Editing a minibinder against a DUF1987 domain-containing protein

A phenylalanine sits at the centre of a mostly helical surface on the target, a DUF1987 domain-containing protein from the Bacteroidota/Chlorobiota group. Facing its ring is a helical minibinder of 84 residues.

Target sequence: MSEDLKIDGTEDSPTIELNAERGEIVISGRSLPEDAFSFYAPVMNWISSYISSPKSESVFIFKLEYFNTASAKQIFKIVGMANDLSKTHKVSVKWYYDEGDRDMLSSGERFSKLTNLPFEYIQN

Starting binder sequence: NDDEEEEEEEIEEELRKIFPLFLEVFSLNDGEMTKEEERMFDKFFRLVDKSARGKADPKSIEKLFKEIKEYLEEELKKAEKKKQ

A model of the two together, with the target as the first chain:
């Protein structure tokens, strides 16, 4: 049974809000932690546990202003887990981007093309 | 055009087959991407971008695809040998 996980963000690390009851996985803010693997490890563990007994519908929400290369590797893994879950359950992605941030929008579009997940692109 | 649409779908299907291989390779080590991983990650997204643009340059697409696939297979082969 997964408990909710909340990590308060900083200027250089995102806010994490993982809610098992609602099937919501929210990552927001800026992601350039000093050690991305260590920062995201509890997020990865939580998602793995959630997927073992998931809700019928899950929503992965990315509201990132910026993420560095190390974080991109972690986000890539999270999107992979969402895609795997979608083979048996309803999963969608909400990908937020700031007006004029074509790099962030393009990043979401690239992830979408690698998966069968429905992406909704939401401009801040 | 139907021909461009069919070609894009074939490329996208192949990219979706490569995606899990990339995830597997990323799982072999923790931390930041190595320079080689970063180079191949960049090439992978360049391939995704080319497929989305509908360009009629099959040699460029084939070269990138082969290069990425060979890299991924070599990394997985190395990891399998280490387990033995």
């Amino acid at each position: 049974m997964s408990e909710d996980l909340k990590i308060d963000g900083t200027e250089d690390s995102p806010t994490i809000e993982l809610n098992a009851e609602r099937g919501e996985i929210v990552i927001s803010g800026r992601s350039l932690p000093e050690d991305a693997f260590s920062f995201y490890a509890p997020v990865m563990n939580w998602i793995s546990s959630y997927i073992s007994s998931p809700k019928s519908e899950s929503v992965f929400i990315f509201k990132l202003e910026y993420f560095n290369t190390a974080s991109a590797k972690q986000i890539f893994k999270i999107v992979g887990m969402a895609n795997d879950l979608s083979k048996t359950h309803k999963v969608s992605v909400k990908w937020y981007y700031d007006e004029g941030d074509r790099d962030m929008l393009s990043s979401g579009e690239r992830f979408s093309k690698l998966t069968n997940l429905p992406f909704e692109y939401i401009q801040n | 055009n139907d021909d461009e649409e069919e070609e894009e779908e074939e490329i996208e299907e192949e990219l979706r087959k490569i995606f899990p291989l990339f995830l597997e390779v990323f799982s072999l080590n923790d931390g930041e991407m190595t320079k080689e991983e970063e180079r191949m990650f960049d090439k992978f997204f360049r391939l995704v971008d080319k497929s989305a643009r509908g360009k009629a340059d099959p040699k460029s697409i084939e070269k990138l695809f082969k290069e990425i696939k060979e890299y991924l297979e070599e990394e997985l082969k190395k990891a399998e040998k280490k387990k033995q």

That ring is target Phe76, and the binder surrounds it with Phe19, Phe22, Leu23 and Phe26 from its first helix and Phe41, Phe44 and Phe45 from its second. The connecting loop runs past target Thr69 and Lys73, while binder Glu37 and Asp49 form salt bridges with target Lys73 and Arg110, respectively. Every structure and effect on binding described here comes from computation, not experiment.

The first candidate combines Met33Trp and Asp49Gln. In the binder's loop, Met33 rests against target Thr69 and Lys73, while Asp49 pairs with target Arg110. Predicted binding is weaker, so the starting design stays. The model cannot place this binder reliably; a bulky tryptophan or the lost negative charge could be responsible.

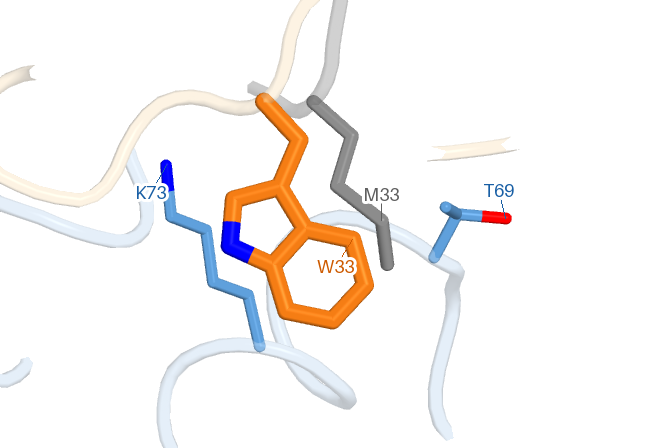
Met33Trp is laid onto the earlier pose beside target Thr69 and Lys73, with the old side chain gray, the new one orange and target residues blue. Each close-up shows one of several predicted models, with close polar atoms joined by dashes; the text follows the consensus of the predictions, so the two can differ.

Next come Gly31Glu, at a loop position that only grazes target Phe37 and Lys73, and Glu38Gln, where the second helix meets target Thr69. Predicted binding is essentially unchanged, and neither edit is kept. Glu31 makes a backbone hydrogen bond to target Lys73, and Gln38 still touches Thr69, suggesting that this contact needs no charge.

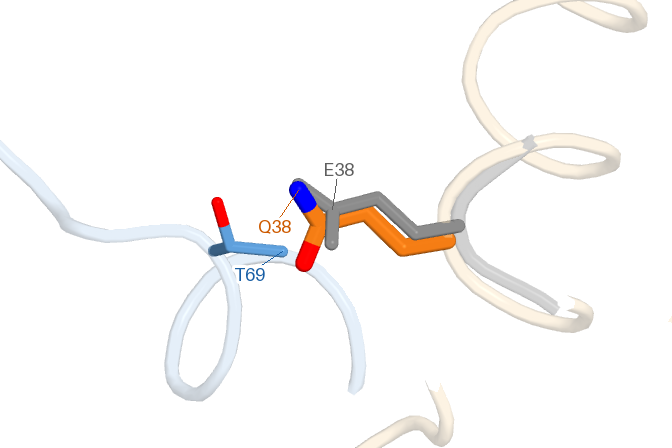
Glu38Gln is shown beside target Thr69.

Asp49Phe, on its own, replaces the acidic partner of target Arg110 with an aromatic ring. The modelled interaction gets weaker, and the edit is dropped. Phe49 reaches target Phe67, Ala72, Ser107 and Phe111 and makes a backbone hydrogen bond to Arg110, but the binder shifts and its loop loses packing against target Phe37 and Thr69. The added nonpolar contact apparently cannot repay the lost salt bridge and disturbed fit.

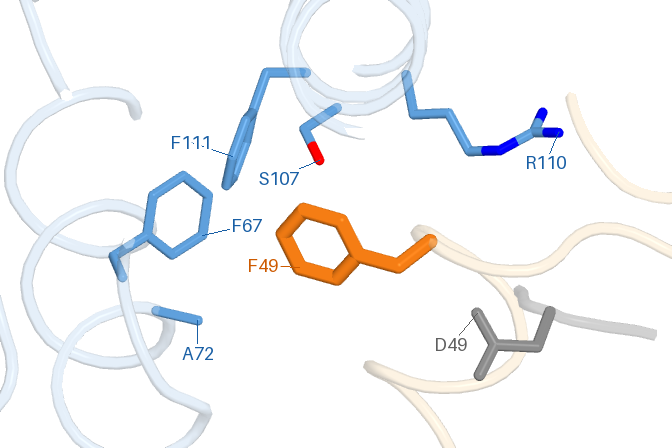
Asp49Phe appears with target Phe67, Ala72, Ser107, Arg110 and Phe111, the old binder laid onto the new pose.

Another candidate carries Leu23Glu, Glu32Lys and Asp49Glu. Leu23 lies against target Phe76 and Lys77, loop residue Glu32 skims target Ala70 and Lys73, and Asp49 bridges to target Arg110. It is predicted to bind worse and is set aside. No dependable pose emerges, though placing a charge against the central ring is one plausible cost.

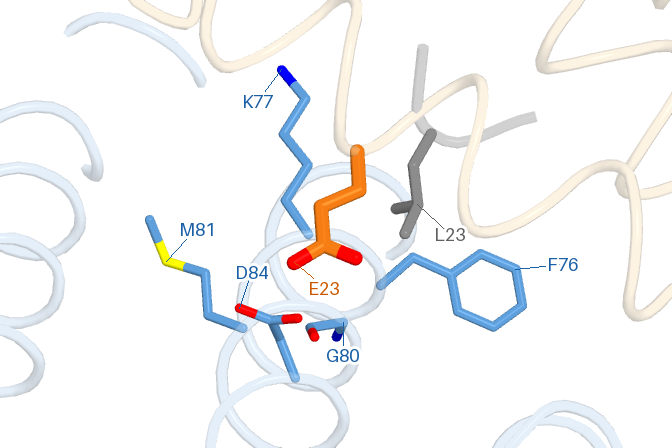
Leu23Glu is shown near target Phe76, Lys77, Gly80, Met81 and Asp84.

Arg16Lys changes a first-helix residue that leans on target Leu114 and Thr115. The modelled interaction stays about the same, so arginine remains. Lysine keeps the Leu114 contact and hydrogen-bonds to target Asn116, seemingly an even trade in this design.

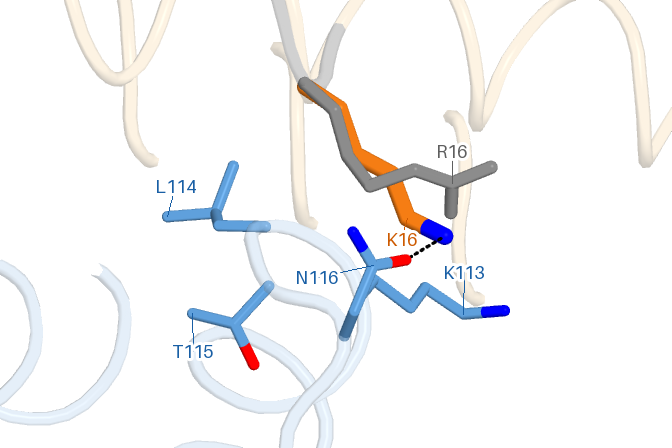
Arg16Lys is shown with target Lys113, Leu114, Thr115 and Asn116.

Phe19Leu and Asn29Leu are tried together. Phe19 spans target Phe76, Val79, Gly80 and Leu114, and loop residue Asn29 hydrogen-bonds to target Lys73. Predicted binding is much weaker, and both edits are discarded. Without a trustworthy pose, only chemistry offers a guide: leucine may underfill the space at 19, and its side chain cannot hydrogen-bond at 29.

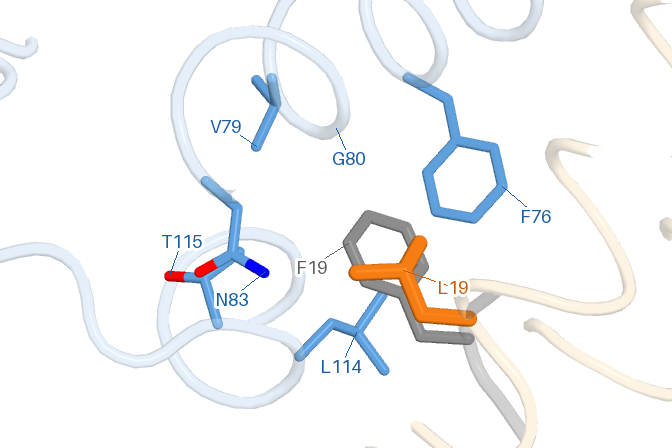
Phe19Leu is shown among target Phe76, Val79, Gly80 and Leu114.

The next candidate makes Glu12Leu, Asn29Glu and Phe45Met. Glu12, on the first helix, hardly reaches target Lys113; Asn29 bonds to target Lys73; and Phe45 touches target Phe76, Arg110, Phe111 and Leu114. Predicted binding is stronger, making this the best design so far. Leu12 now lies along Lys113, whose long hydrocarbon stem suits a nonpolar neighbour. Glu29 only brushes Lys73, and Met45 rests on Arg110, Phe111 and Leu114. Binder Arg16 also gains a hydrogen bond to the target's Lys113 backbone. Better seating at this edge may explain the gain, but no single edit can be credited.

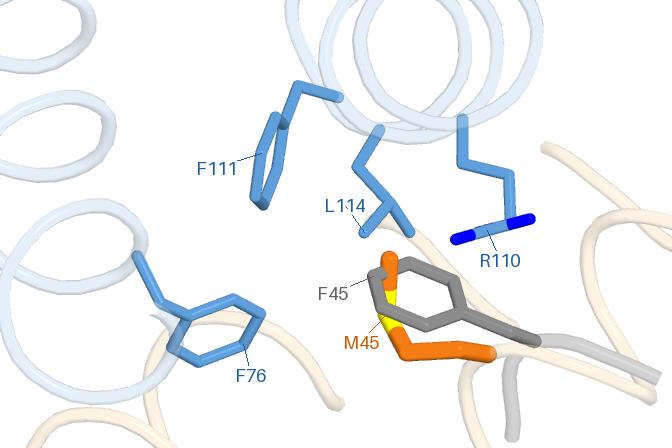
Phe45Met is shown with target Phe76, Arg110, Phe111 and Leu114.

On that design, Phe41Tyr adds a hydroxyl to a second-helix ring touching target Ala72 and Phe76. The modelled interaction gets stronger, and the edit is carried forward. Tyr41 has the same partners, while packing lapses between binder Phe26 and target Lys77 and between binder Met45 and target Phe111. The gain belongs to this edit, but the contacts do not explain it.

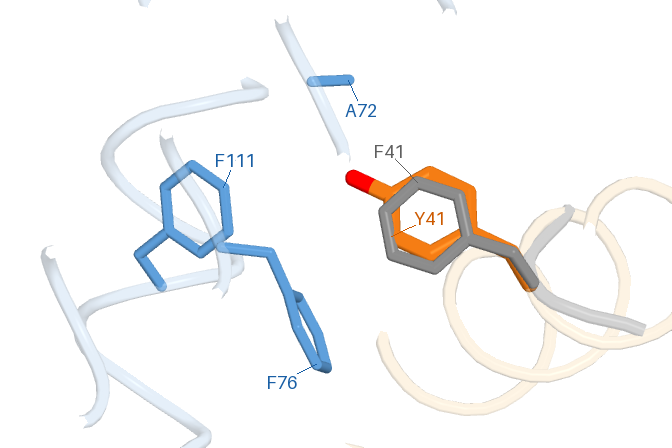
Phe41Tyr is shown beside target Ala72, Phe76 and Phe111.

Arg16Lys now appears with Leu23Gln and Glu37Val. Arg16 holds the target's Lys113 backbone and touches Leu114, Leu23 covers target Phe76, Lys77 and Gly80, and Glu37 pairs with target Lys73. This candidate is predicted to bind far worse and is dropped. Lys16 bonds to target Asn116 and Gln23 to the target's Phe76 backbone, but Val37 finds no lasting partner. Binder Phe26 and Gly31 also let go of target Lys73, so a loosened hold on that lysine is a likely contributor.

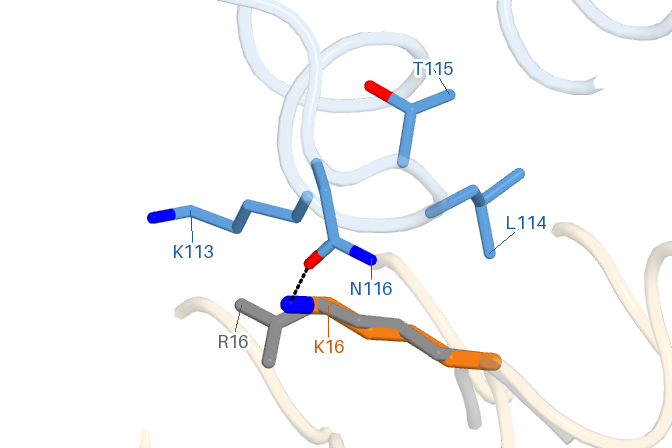
Arg16Lys is drawn against target Lys113, Leu114, Thr115 and Asn116.

Leu23Gln is then paired with Ala52Arg. Leu23 again starts against target Phe76, Lys77 and Gly80, while Ala52, on the second helix, has no consistent contact at this stage. The pair is predicted to bind better and joins the best design so far. Gln23 touches Phe76 and hydrogen-bonds to its backbone. Arg52 lies against target Glu109 and Lys113 and forms a salt bridge with Glu109, despite the positive charge of target Arg110 nearby. Either new polar link could help, and their shares cannot be separated.

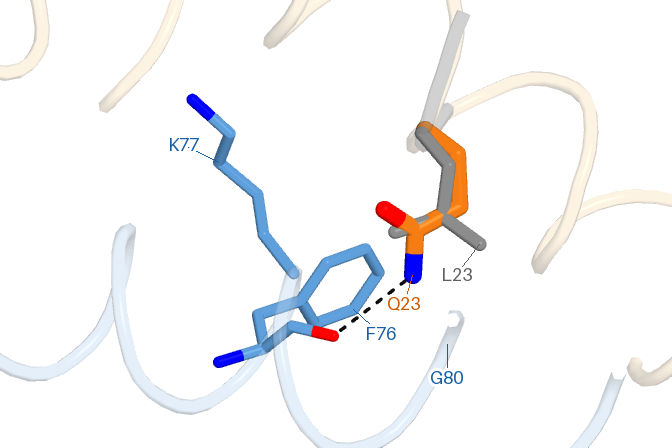
Leu23Gln is shown with target Phe76, Lys77 and Gly80.

The following candidate combines Arg16Lys with Phe22Met. By now Arg16 touches target Leu114 and bonds to the backbone at both Lys113 and Thr115, while Phe22 sits against target Phe76. The modelled interaction gets much weaker, and neither edit stays. Lys16 exchanges those backbone bonds for a bond to target Asn116, Met22 still touches Phe76, and binder Phe19 loses target Val79. Arginine's branched tip may matter more now that it engages the backbone, which it did not when Arg16Lys made little difference. The missing ring at 22 may also contribute.

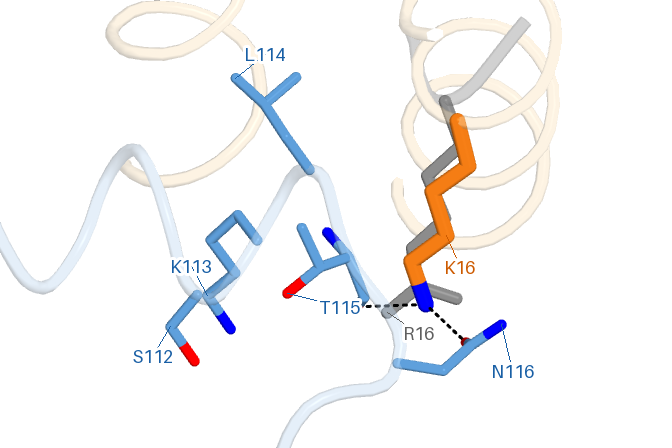
Arg16Lys is shown along the target stretch from Ser112 to Asn116.

Phe19Gln, Asp30Ser and Glu32Ile come next. Phe19 nestles among target Phe76, Val79, Gly80, Leu114 and Thr115; in the loop, Asp30 touches target Phe37 and Glu32 touches target Ala70. Predicted binding is far weaker, so the edits are discarded. The binder's placement is uncertain, but polar glutamine seems poorly suited to a largely nonpolar patch. Both candidates lacking Phe19 fare badly, though neither changes it alone.

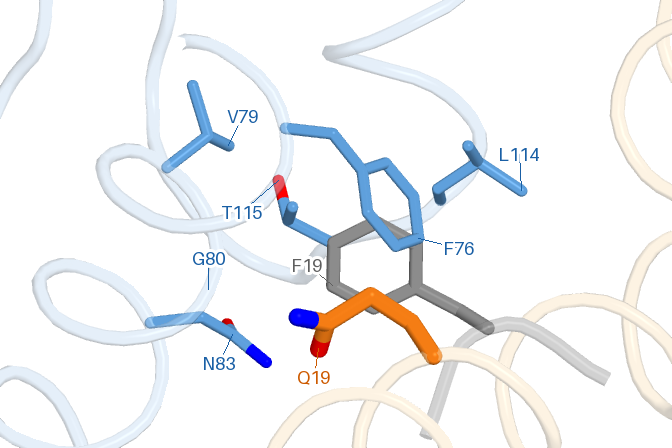
Phe19Gln is shown among target Phe76, Val79, Gly80, Leu114 and Thr115.

Phe22Met returns alongside Arg46Gly. Phe22 contacts target Phe76, whereas Arg46, on the second helix, has no regular partner on the target. The candidate is predicted to bind worse and is not kept. Met22 still reaches Phe76, but binder Gln23 and Arg16 lose their bonds to the target backbone at Phe76 and Thr115, respectively. A rigid ring may brace this region better than flexible methionine, and glycine may loosen the helix.

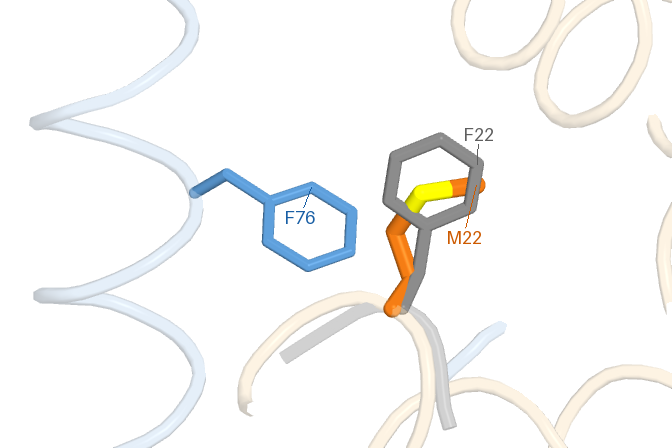
Phe22Met is shown beside target Phe76.

Arg39Lys, on the binder's second helix, is combined with Lys59Asp and Ala79Leu on its third. None of the original residues stays in touch with the target. The modelled interaction gets weaker, and the best design so far stands. The replacements make no lasting contact either, yet binder Arg16 loses its bond to target Thr115 and binder Phe19 slips off target Val79. Any effect is presumably indirect, and its cause is unclear.

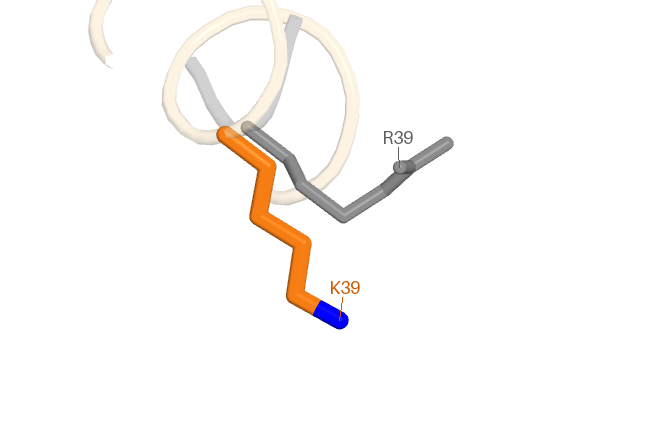
Arg39Lys is shown with no target residue near enough to draw.

Another candidate brings Phe22Tyr, Phe26Tyr and Asp30Pro. Both rings touch target Phe76, Phe26 also meets target Lys73 and Lys77, and Asp30 rests on target Phe37. Predicted binding is much weaker, and all three edits are dropped. There is no reliable pose to inspect. The hydroxyls may crowd the interface or be buried without partners, or proline may distort the loop, so the benefit of tyrosine at 41 should not be assumed elsewhere.

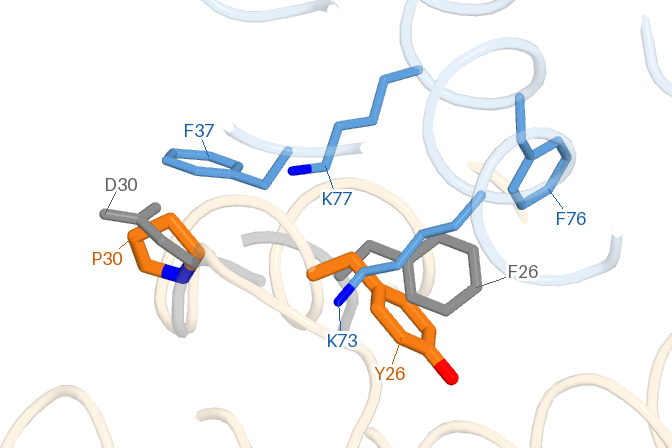
Phe26Tyr and Asp30Pro are shown with target Phe37, Lys73, Phe76 and Lys77.

Glu8Asn removes a charge from a first-helix position with no sustained target contact. Predicted binding is about the same, and glutamate is retained. Asn8 likewise finds no partner. Binder Arg16 loses its bond to the target's Thr115 backbone here too, suggesting that this particular bond is not decisive.

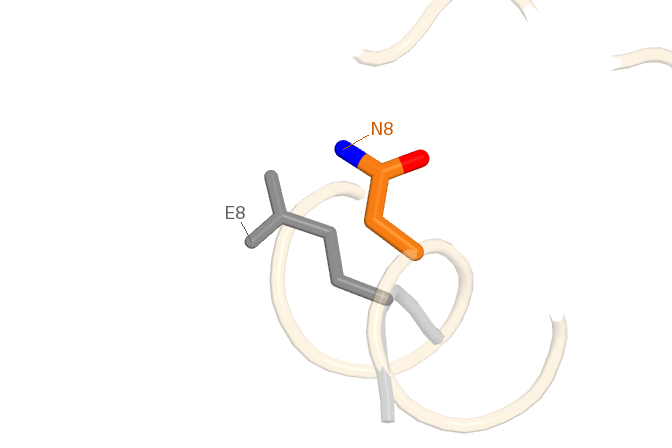
Glu8Asn is shown with no target residue within drawing range.

Gln23Asn, Glu29Lys and Glu32Gln are made together. Gln23 touches target Phe76 and bonds to its backbone, Glu29 now makes a backbone hydrogen bond to target Lys73, and Glu32 touches target Ala70. The modelled interaction gets far weaker, and the edits are set aside. Asn23 touches Phe76 without the hydrogen bond, Gln32 bonds to the backbone of target Glu34, and binder positions 29 and 31 lose their bonds to Lys73. Asparagine is probably too short for the bond, and a more positive loop may repel the target's lysine.

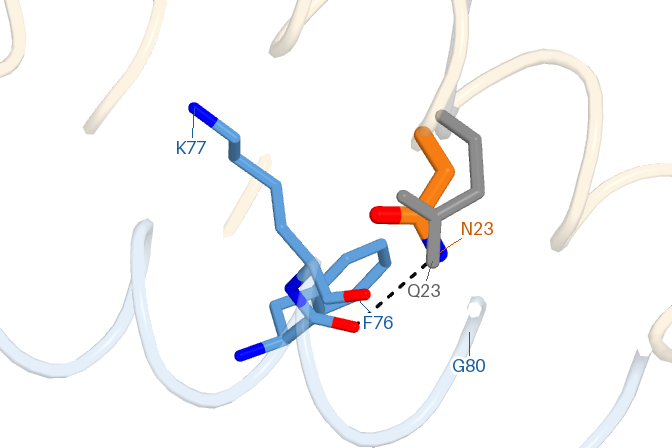
Gln23Asn is shown with target Phe76, Lys77 and Gly80.

The best design overall carries Glu12Leu, Leu23Gln, Asn29Glu, Phe41Tyr, Phe45Met and Ala52Arg. It is predicted to bind far better than the starting design, and its interface is modelled with confidence.

Final binder sequence: NDDEEEEEEEILEELRKIFPLFQEVFSLEDGEMTKEEERMYDKFMRLVDKSRRGKADPKSIEKLFKEIKEYLEEELKKAEKKKQ

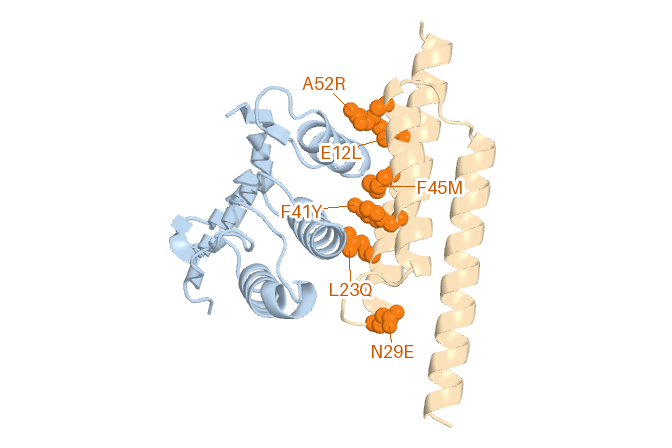
The whole final complex shows the target in pale blue and the binder in pale orange, with side chains that differ from the start as orange spheres.

Against this target, the predictions favor an aromatic enclosure for Phe76, built from binder Phe19, Phe22, Phe26, Tyr41 and Phe44, with Phe19 and Phe44 also covering target Leu114. Tyrosine at 41 is the only gain traced to a single edit. Nearby, they favor side chains able to reach and hydrogen-bond to the target's backbone: arginine at 16 and glutamine at 23.

Around this core, the favored design matches the target's charges. Binder Glu37 and an acidic loop hold target Lys73, binder Asp49 pairs with target Arg110, and binder Arg52 pairs with target Glu109. Nonpolar binder residues lie along the target's long charged side chains, Leu12 against Lys113, and Met45 and Val48 against Arg110.

The predictions disfavor trading binder Asp49 for an aromatic ring. With less certainty, because the edits come in groups, they also disfavor replacing the binder's phenylalanines at 19, 22 and 26, putting an acid or a shorter amide at 23, removing the acid at 37, making the loop more positive, and giving up Arg16 once it engages the target's backbone.